The target was the NDxxF motif lipoprotein from Staphylococcus hominis.

Target sequence: MHYLYKNELKKLNSLTEMNDKNDSNFSDFIQNNNLPNGYKDGVFKTKDYITTSNQYLNKLNTQIQKVNKNSNSDNLSTKDIDKINSINEQYKKDVNGKKQKEVETFLKDKNIKTKAFN

Starting minibinder sequence: MSYIDRMLRFLEIVNRFAEKKSSEEIETAIELLYSVAQATNPETQEKAYRALAEALGLSEEDYETLKELGEENKMAVVLMGLAALFGGLSNQ

A model of the two together, with the target as the first chain:
């Protein structure tokens, strides 16, 4: 899908805003709490996943809005549409292929429960 | 319902849960998200989703939405849910 209908743009905006708020609050949690050294790496990998995912979602949202705005003008180009596909492919590589696997490995190795943070 | 719709609905539920519930209830939900991530077979996976749904107070419709979302991308569900729940603990 090279671009979204207007309804889907609003939903993508809402998801991006919610993820940004949650990421900010997660940063506050990390900053205000002492994590045991054995758990810091996994929590930071989770944070890195969320932050990276949000960065790509924000890039995608910005580019889709540009394409949607230009769809009624002479400024819409194949390059603008191809950029959406490029952002999505990089998202799959960096987030789904790399950051997610780092977190999965940590979760399998540690069998972490929240009581371990207390 | 699209992936975006399902994720928005899930995160709205989790955010409201984190705003209203005690730190102990939030920590239980965090533990259950880790159980979802660690499940390796369909039966264990179903039990983990059911336990999470009960802890979050999901309707049967929202439970089915959660399972569909997890089938599409389980780790996104777990990690975005964790961000919301850990973020909620910062407000306790």
């Amino acid at each position: 899908m090279h671009y979204l209908y207007k309804n889907e743009l609003k939903k993508l905006n809402s998801l991006t805003e919610m993820n940004d708020k949650n990421d900010s609050n997660f940063s506050d949690f990390i900053q205000n709490n002492n994590l045991p050294n054995g758990y810091k790496d996994g929590v930071f990998k989770t944070k890195d996943y969320i932050t990276t995912s949000n960065q790509y979602l924000n890039k995608l949202n910005t580019q889709i809005q540009k394409v949607n705005k230009n769809s009624n003008s002479d400024n819409l180009s194949t390059k603008d549409i191809d950029k959406i596909n490029s952002i999505n492919e990089q998202y799959k590589k960096d987030v789904n292929g790399k950051k997610q696997k780092e977190v999965e490995t940590f979760l399998k190795d540690k069998n972490i429960k929240t009581k371990a943070f207390n | 319902m699209s992936y975006i719709d399902r994720m928005l609905r899930f995160l709205e539920i989790v955010n409201r849960f984190a705003e209203k519930k005690s730190s102990e209830e939030i920590e239980t939900a965090i533990e259950l998200l880790y159980s979802v991530a660690q499940a390796t077979n369909p039966e264990t996976q179903e039990k983990a989703y059911r336990a999470l749904a009960e802890a979050l107070g999901l309707s049967e419709e929202d439970y089915e939405t959660l399972k569909e979302l997890g089938e599409e991308n389980k780790m996104a569900v777990v990690l975005m849910g964790l961000a919301a729940l850990f973020g909620g603990l910062s407000n306790q």

All structures and binding outcomes described here were computed, and none was measured in an experiment.

The first mutant was Leu11Met + Met80Lys + Ser90Asn. The binder's Leu11 had rested on target Met18, its Met80 on target Ile50, and its Ser90 on target Asp28 and Phe29. The mutant's predicted binding outperformed the starting design's, making it the parent sequence. Met11 and Asn90 kept the old contacts, while Lys80 left Ile50. New hydrogen bonds, from Lys80 to target Ser53 and Asn90 to target Asn32, probably outweighed the packing lost there and between binder Leu79 and target Thr46.

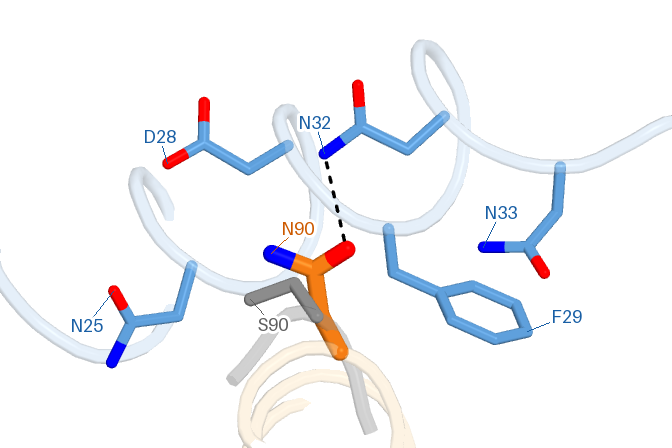
Ser90Asn near target Asp28, Phe29 and Asn32, with the old side chain in gray, the new one in orange and target residues in blue. Dashes in these pictures mark polar contacts in a single prediction; the text counts only contacts that most of the models share.

In Gln38Glu + Leu79Ala + Asn90Ser, Gln38 had hydrogen-bonded to the target backbone at Leu107 and Lys110, Leu79 had met target Tyr49 and Val103, and Asn90 had bonded to target Asn32. Incorporating these mutations was predicted to reduce affinity sharply. No reliable complex emerged. Glutamate cannot donate a hydrogen bond to a backbone carbonyl, and alanine fills less space than leucine, so either could have contributed.

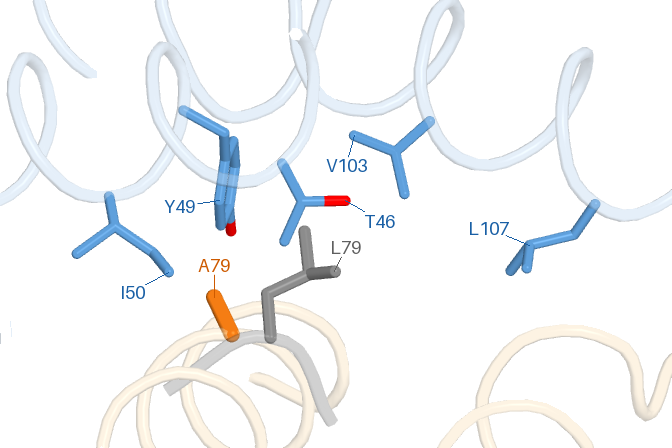
Leu79Ala beside target Tyr49, Val103 and Leu107.

Leu8Gln + Ala37Ile + Phe86Asp replaced a leucine touching target Lys11, Ser14 and Leu15, an alanine grazing target Leu107, and a phenylalanine among target Phe26, Phe29 and Phe117. Relative to the parent sequence, it was likely very detrimental to binding. Its placement was uncertain, but a charge inside that aromatic cluster was a plausible cause.

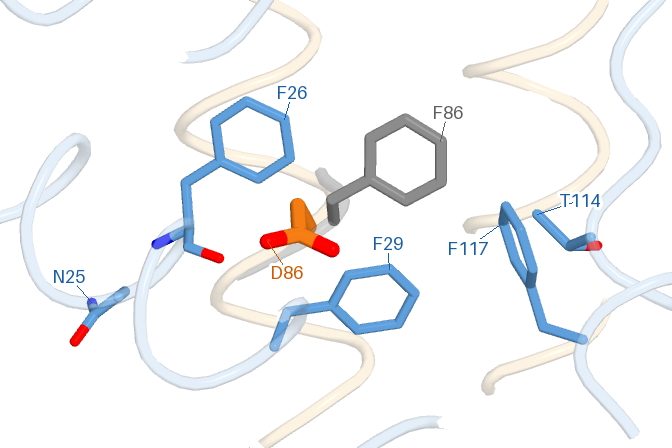
Phe86Asp, overlaid on the parent's pose, with target Phe26, Phe29 and Phe117.

Glu27Gln + Tyr34Arg + Asn90Ser altered the binder's contacts with target Thr114, with Leu107 and Ile112, and with Asp28, Phe29 and Asn32, respectively. The modelled hold on the target was far looser, with no dependable binding mode. Arginine may have suited the two aliphatic target residues poorly. Serine at 90 seemed an insufficient explanation, since the starting design had carried it.

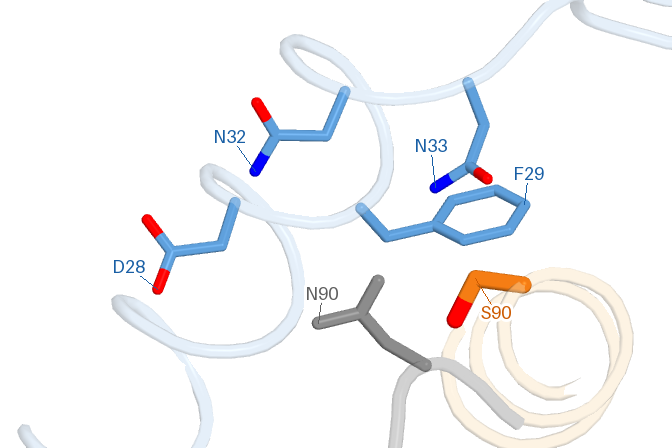
Asn90Ser beside target Asp28, Phe29 and Asn32.

Next came Asp5Asn + Leu8Ile + Ala76Ile. Asp5 had formed a salt bridge with target Lys11 despite the nearby Glu8, Leu8 had lain along the same target helix, and Ala76 had brushed target Tyr49. Compared with the parent sequence, the mutant was predicted to lose much of its affinity. It could not be placed reliably, perhaps because it gave up the bridge and added two stiff, β-branched side chains.

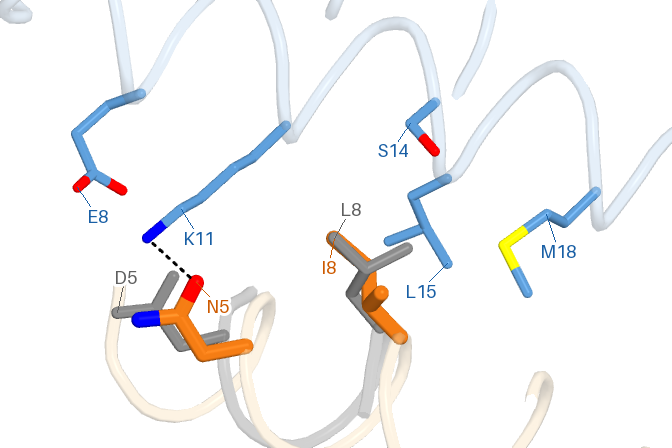
Leu8Ile and Asp5Asn facing target Glu8, Lys11, Ser14 and Leu15.

Asp5Glu + Ile30Leu + Leu89Ile changed the binder residues touching target Lys11, Thr114 and Phe29, respectively. Much weaker binding was computed, and no trustworthy arrangement was found. All three swaps were conservative, and the old contacts did not explain so large a loss.

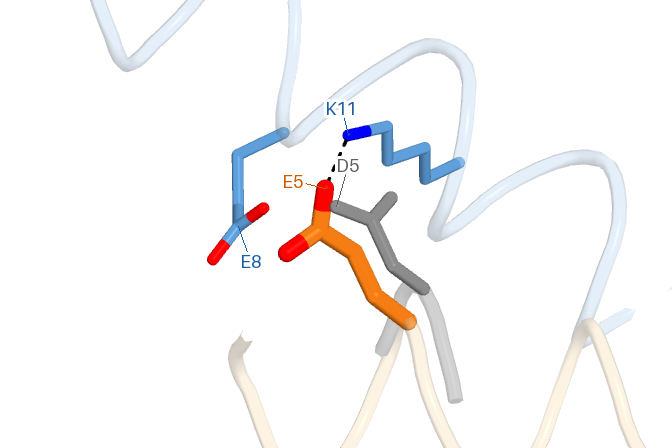
Asp5Glu near target Glu8 and Lys11.

In Asn15Ser + Ala83Leu + Phe86Trp, Asn15 had touched target Met18 and hydrogen-bonded to Asn22, while Ala83 had sat against target Phe26 and Ile50, and Phe86 in the aromatic cluster. Predicted binding fell far short of the parent's, leaving the geometry unresolved. Two larger side chains may have crowded target Phe26, and serine may have been too short to reach Asn22.

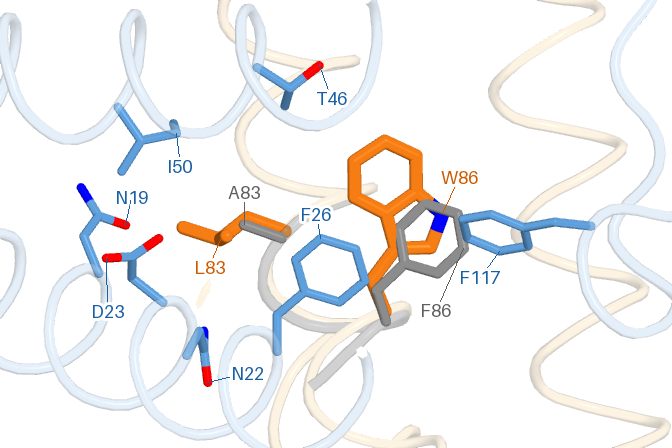
Phe86Trp and Ala83Leu around target Phe26, Ile50 and Phe117.

Gln38Thr + Phe86Asp + Leu89Val replaced the glutamine bonded to the target backbone and two hydrophobic residues that shared target Phe29. Introducing them was expected to cut affinity severely. No credible complex formed in the prediction. Aspartate at 86 was again a suspect, though the shorter residues at 38 and 89 could also have lost their partners.

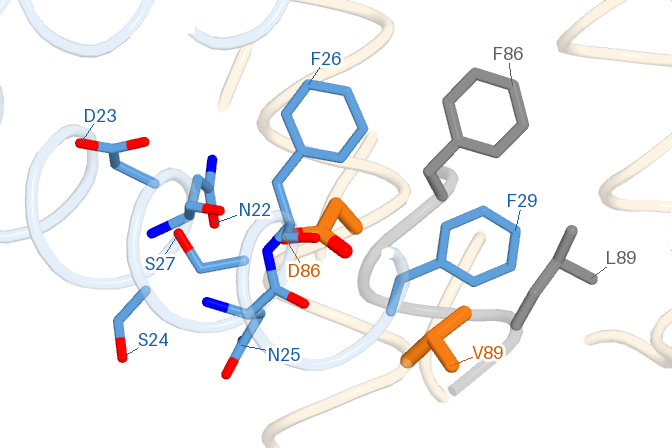
Phe86Asp and Leu89Val, overlaid on the parent's pose, near target Asn25, Phe26 and Phe29.

Ala37Trp alone enlarged a binder residue that had only skimmed target Leu107. It was predicted to be highly detrimental to binding, and the binder had no well-defined position. The slight original contact evidently did not mean that there was room for an indole ring.

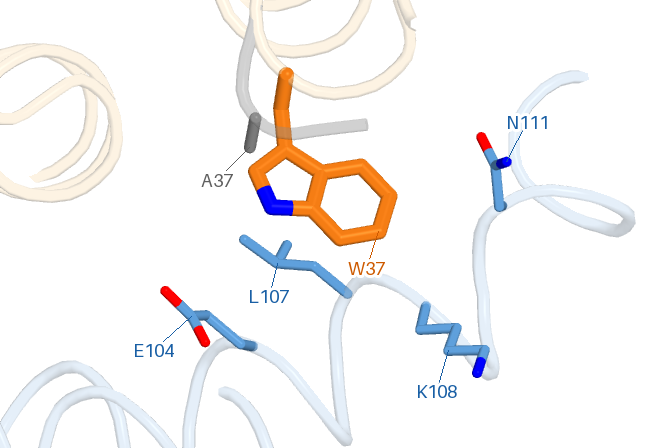
Ala37Trp near target Glu104, Leu107 and Asn111.

In Leu32Ala + Ala84Leu + Asn90Glu, Leu32 had made no lasting target contact, Ala84 had grazed target Asn22, and Asn90 had lain against target Asp28 and Phe29 while bonding to Asn32. The computed grip was far looser, without a convincing docked structure. Glu90 may have repelled target Asp28, or the other mutations may have disturbed the binder's own packing.

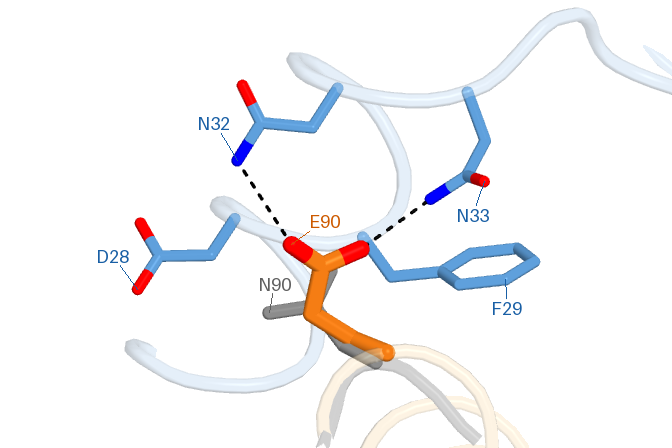
Asn90Glu beside target Asp28, Phe29 and Asn32.

Asn15Gln lengthened the binder side chain that had touched target Met18 and hydrogen-bonded to Asn22. This single mutation was predicted to reduce affinity greatly, and it left the binding mode uncertain. Since the amide was retained, the site apparently required asparagine's particular reach, consistent with the earlier serine mutant.

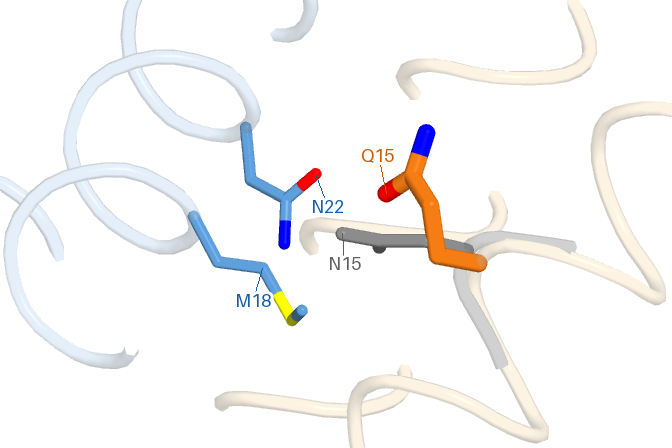
Asn15Gln with target Met18 and Asn22.

Glu27Asp shortened a binder side chain that had leaned on target Thr114. Tighter binding was computed, and this became the parent sequence. Asp27 kept the contact and added a hydrogen bond to Thr114, probably because its carboxylate was better positioned. Binder Tyr34 and Gln38 also gained contacts with target Asn111, and Phe86 reached target Ile112, although Ile30 slipped off Thr114.

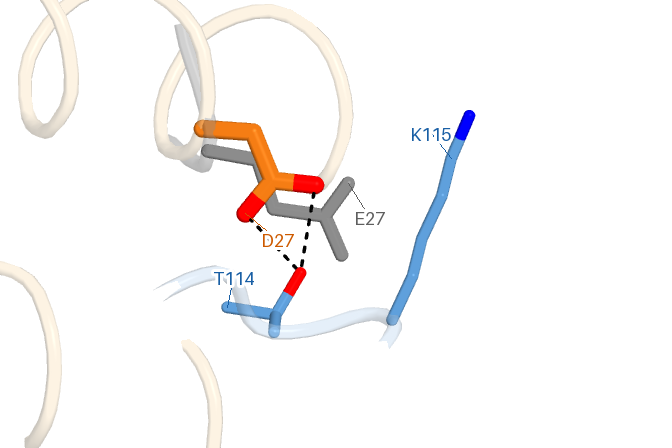
Glu27Asp beside target Thr114 and Lys115.

Glu12Gln + Asp27Ser + Ala83Glu changed a marginal contact with target Met18, the new bond to Thr114, and the alanine against target Phe26 and Ile50. Its modelled binding greatly underperformed the parent's. Gln12 settled on Met18 and Ser27 kept the hydrogen bond, which pointed toward Glu83. That residue bonded to the backbone of target Asp23, but put its charge near the same aspartate's and against a hydrophobic patch, probably at a net cost.

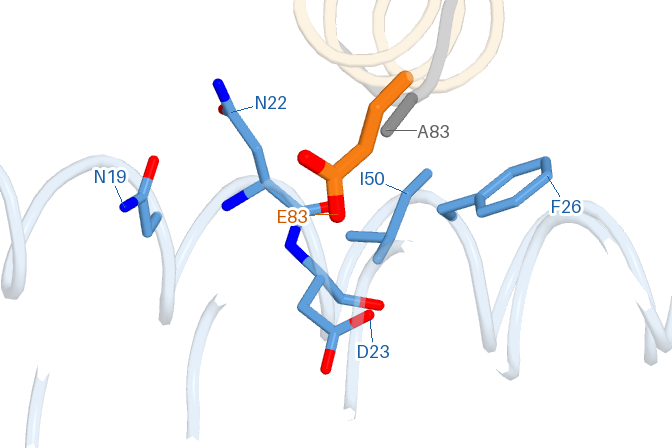
Ala83Glu among target Asn22, Asp23, Phe26 and Ile50.

In Glu12Lys + Tyr34Phe + Leu79Ala, Glu12 had grazed target Met18, Tyr34 had touched target Leu107, Asn111 and Ile112 and bonded to the Ile112 backbone, and Leu79 had spanned target Tyr49 and Val103. Incorporating these mutations was predicted to lower affinity steeply. Lys12 lay on Met18, but Phe34 lost Asn111 and the backbone bond, and Ala79 lost Val103. The hydrogen bonds from binder Gln38 to target Asn111 and Lys80 to target Ser53 also vanished. The missing hydroxyl and smaller hydrophobic anchor were the likeliest causes.

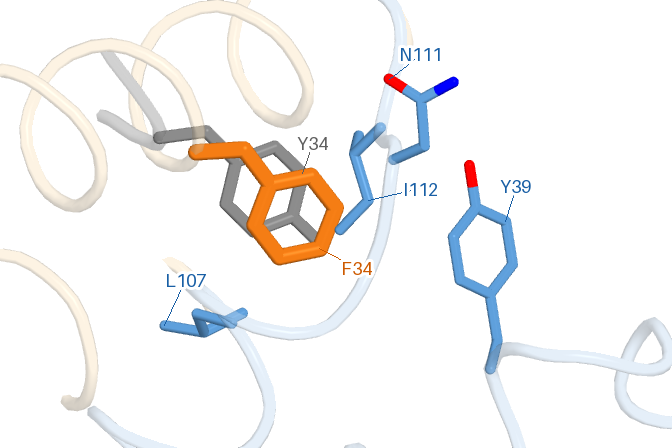
Tyr34Phe near target Leu107, Asn111 and Ile112.

Leu8Met + Met75Leu + Ala84Pro replaced binder residues lying against target Lys11, Ser14 and Leu15, against Gln100 and Glu104, and lightly against Asn22, respectively. The combination was likely to harm binding badly, and it yielded no reliable structure of the complex. Proline may have distorted the binder's fifth helix, which carried much of the interface.

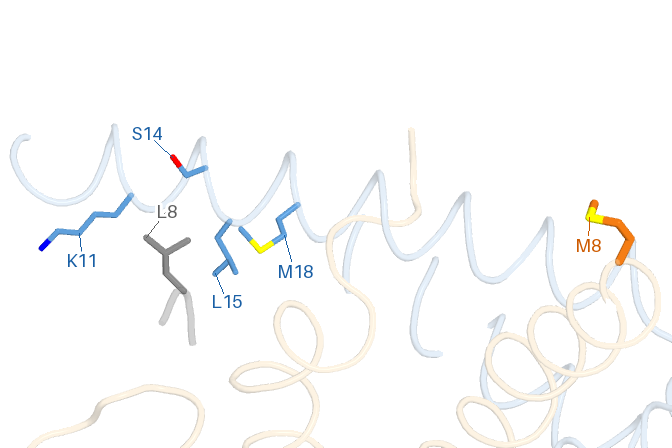
Leu8Met, overlaid on the parent's pose, with target Lys11, Ser14 and Leu15.

Glu31Asn + Leu79Trp + Ala83Gly changed the binder's salt-bridge partner for target Lys113 and the residues facing target Tyr49 and Val103, and Phe26 and Ile50. The predicted hold was much looser, and the orientation was left in doubt. Besides the lost charge, tryptophan may have overfilled its site, while glycine removed a packing methyl group and could have weakened the helix.

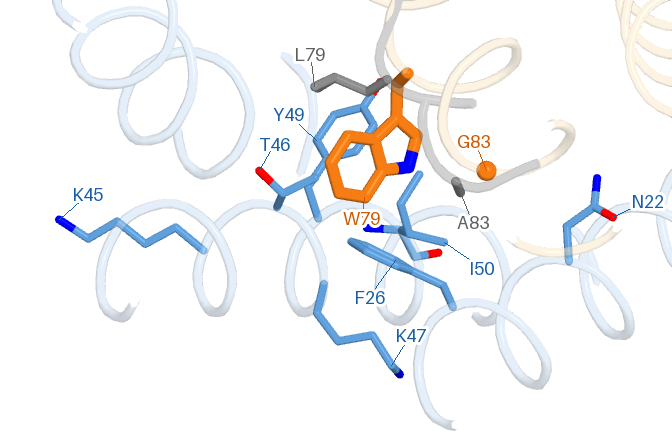
Leu79Trp and Ala83Gly, overlaid on the parent's pose, near target Phe26, Tyr49 and Ile50.

In Met7Gln + Leu8Tyr + Ala76Glu, Met7 had touched target Leu15, Leu8 had covered target Lys11, Ser14 and Leu15, and Ala76 had brushed target Tyr49. The mutant was predicted to enhance affinity and became the parent sequence. Gln7 stayed on Leu15, Tyr8 exchanged Leu15 for target Met18, and Glu76 hydrogen-bonded to target Tyr91. Binder Asn73 also gained bonds to target Asn96 and Gln100, while Asn15 lost its Met18 contact. The new polar network and the ring's longer reach could both have helped.

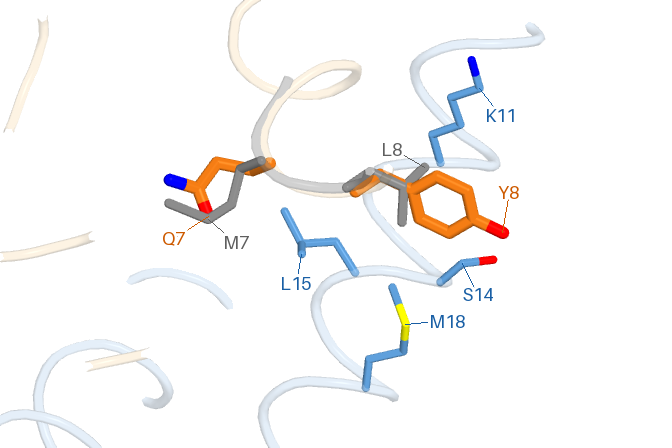
Leu8Tyr and Met7Gln along target Lys11, Ser14, Leu15 and Met18.

In Glu12Lys + Leu69Phe + Phe86Leu, Glu12 had skimmed target Met18, Leu69 had made no persistent target contact, and Phe86 had touched target Phe26, Phe29, Ile112, Thr114 and Phe117. Essentially unaltered binding was computed, so the parent sequence was kept. Lys12 rested on Met18, Phe69 stayed clear of the target, and Leu86 retained Phe26, Phe29 and Ile112. Packing gained elsewhere may have offset the lost hydrogen bonds to target Asn22 and Asn111. Leucine apparently supplied enough hydrophobic surface at 86 without crowding it.

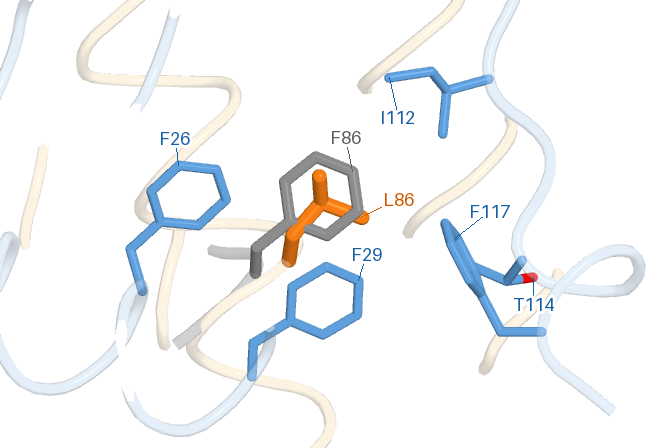
Phe86Leu among target Phe26, Phe29, Ile112, Thr114 and Phe117.

Glu31Arg + Leu79Phe + Leu89Val replaced a glutamate now just grazing target Asn111, the leucine on target Tyr49 and Val103, and the leucine on target Phe29 and Thr114. Its predicted binding fell well below the parent's, with no dependable pose. Arg31 may have repelled target Lys113, Phe79 may have been too bulky, and Val89 too short.

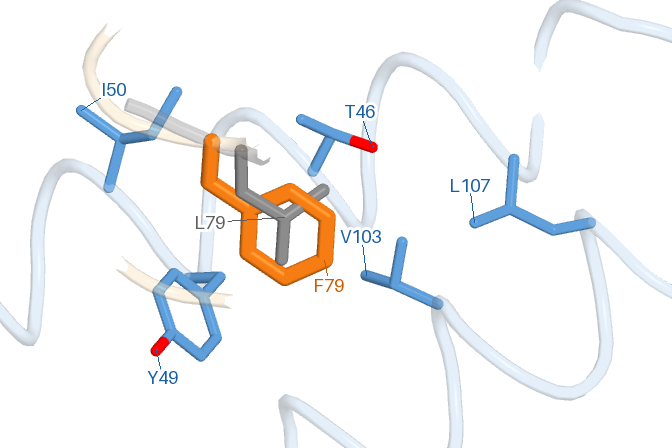
Leu79Phe beside target Tyr49, Ile50 and Val103.

The best design carried Met7Gln + Leu8Tyr + Leu11Met + Glu27Asp + Ala76Glu + Met80Lys + Ser90Asn. It had a confidently modelled interface and was predicted to bind far better than the starting design.

Final sequence: MSYIDRQYRFMEIVNRFAEKKSSEEIDTAIELLYSVAQATNPETQEKAYRALAEALGLSEEDYETLKELGEENKMEVVLKGLAALFGGLNNQ

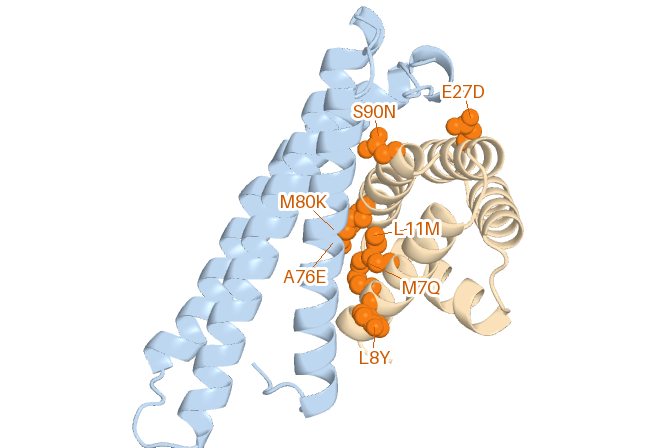
The whole final complex, with the target in pale blue, the binder in pale orange and side chains that differ from the start as orange spheres.

The predictions favored closely fitted hydrophobic residues on the binder's fifth helix: leucine at 79 for target Tyr49 and Val103, alanine at 83 for Phe26 and Ile50, phenylalanine or leucine at 86 for the aromatic cluster, and leucine at 89 for Phe29. On the first helix, they favored Tyr8 and Met11 over the target's stretch from Lys11 to Met18, with Asp5 paired to that lysine.

Around this core, they favored polar side chains of the appropriate length: Asn15 for target Asn22, Asp27 for Thr114, Tyr34 and Gln38 for the region from Leu107 to Ile112, and Asn73 and Glu76 for Asn96, Gln100 and Tyr91. Asn90 ended up bonded to the backbone of target Asn25, whereas Lys80 had no steady target contact in the final model.

The predictions disfavored tryptophan at binder position 37, glutamine at 15, acidic residues at 83 or 86, resizing 79 or 83, and proline in the fifth helix. Only Asp27 and the first two of these warnings rested on single mutations; the other preferences were inferred from combined mutations and modelled contacts.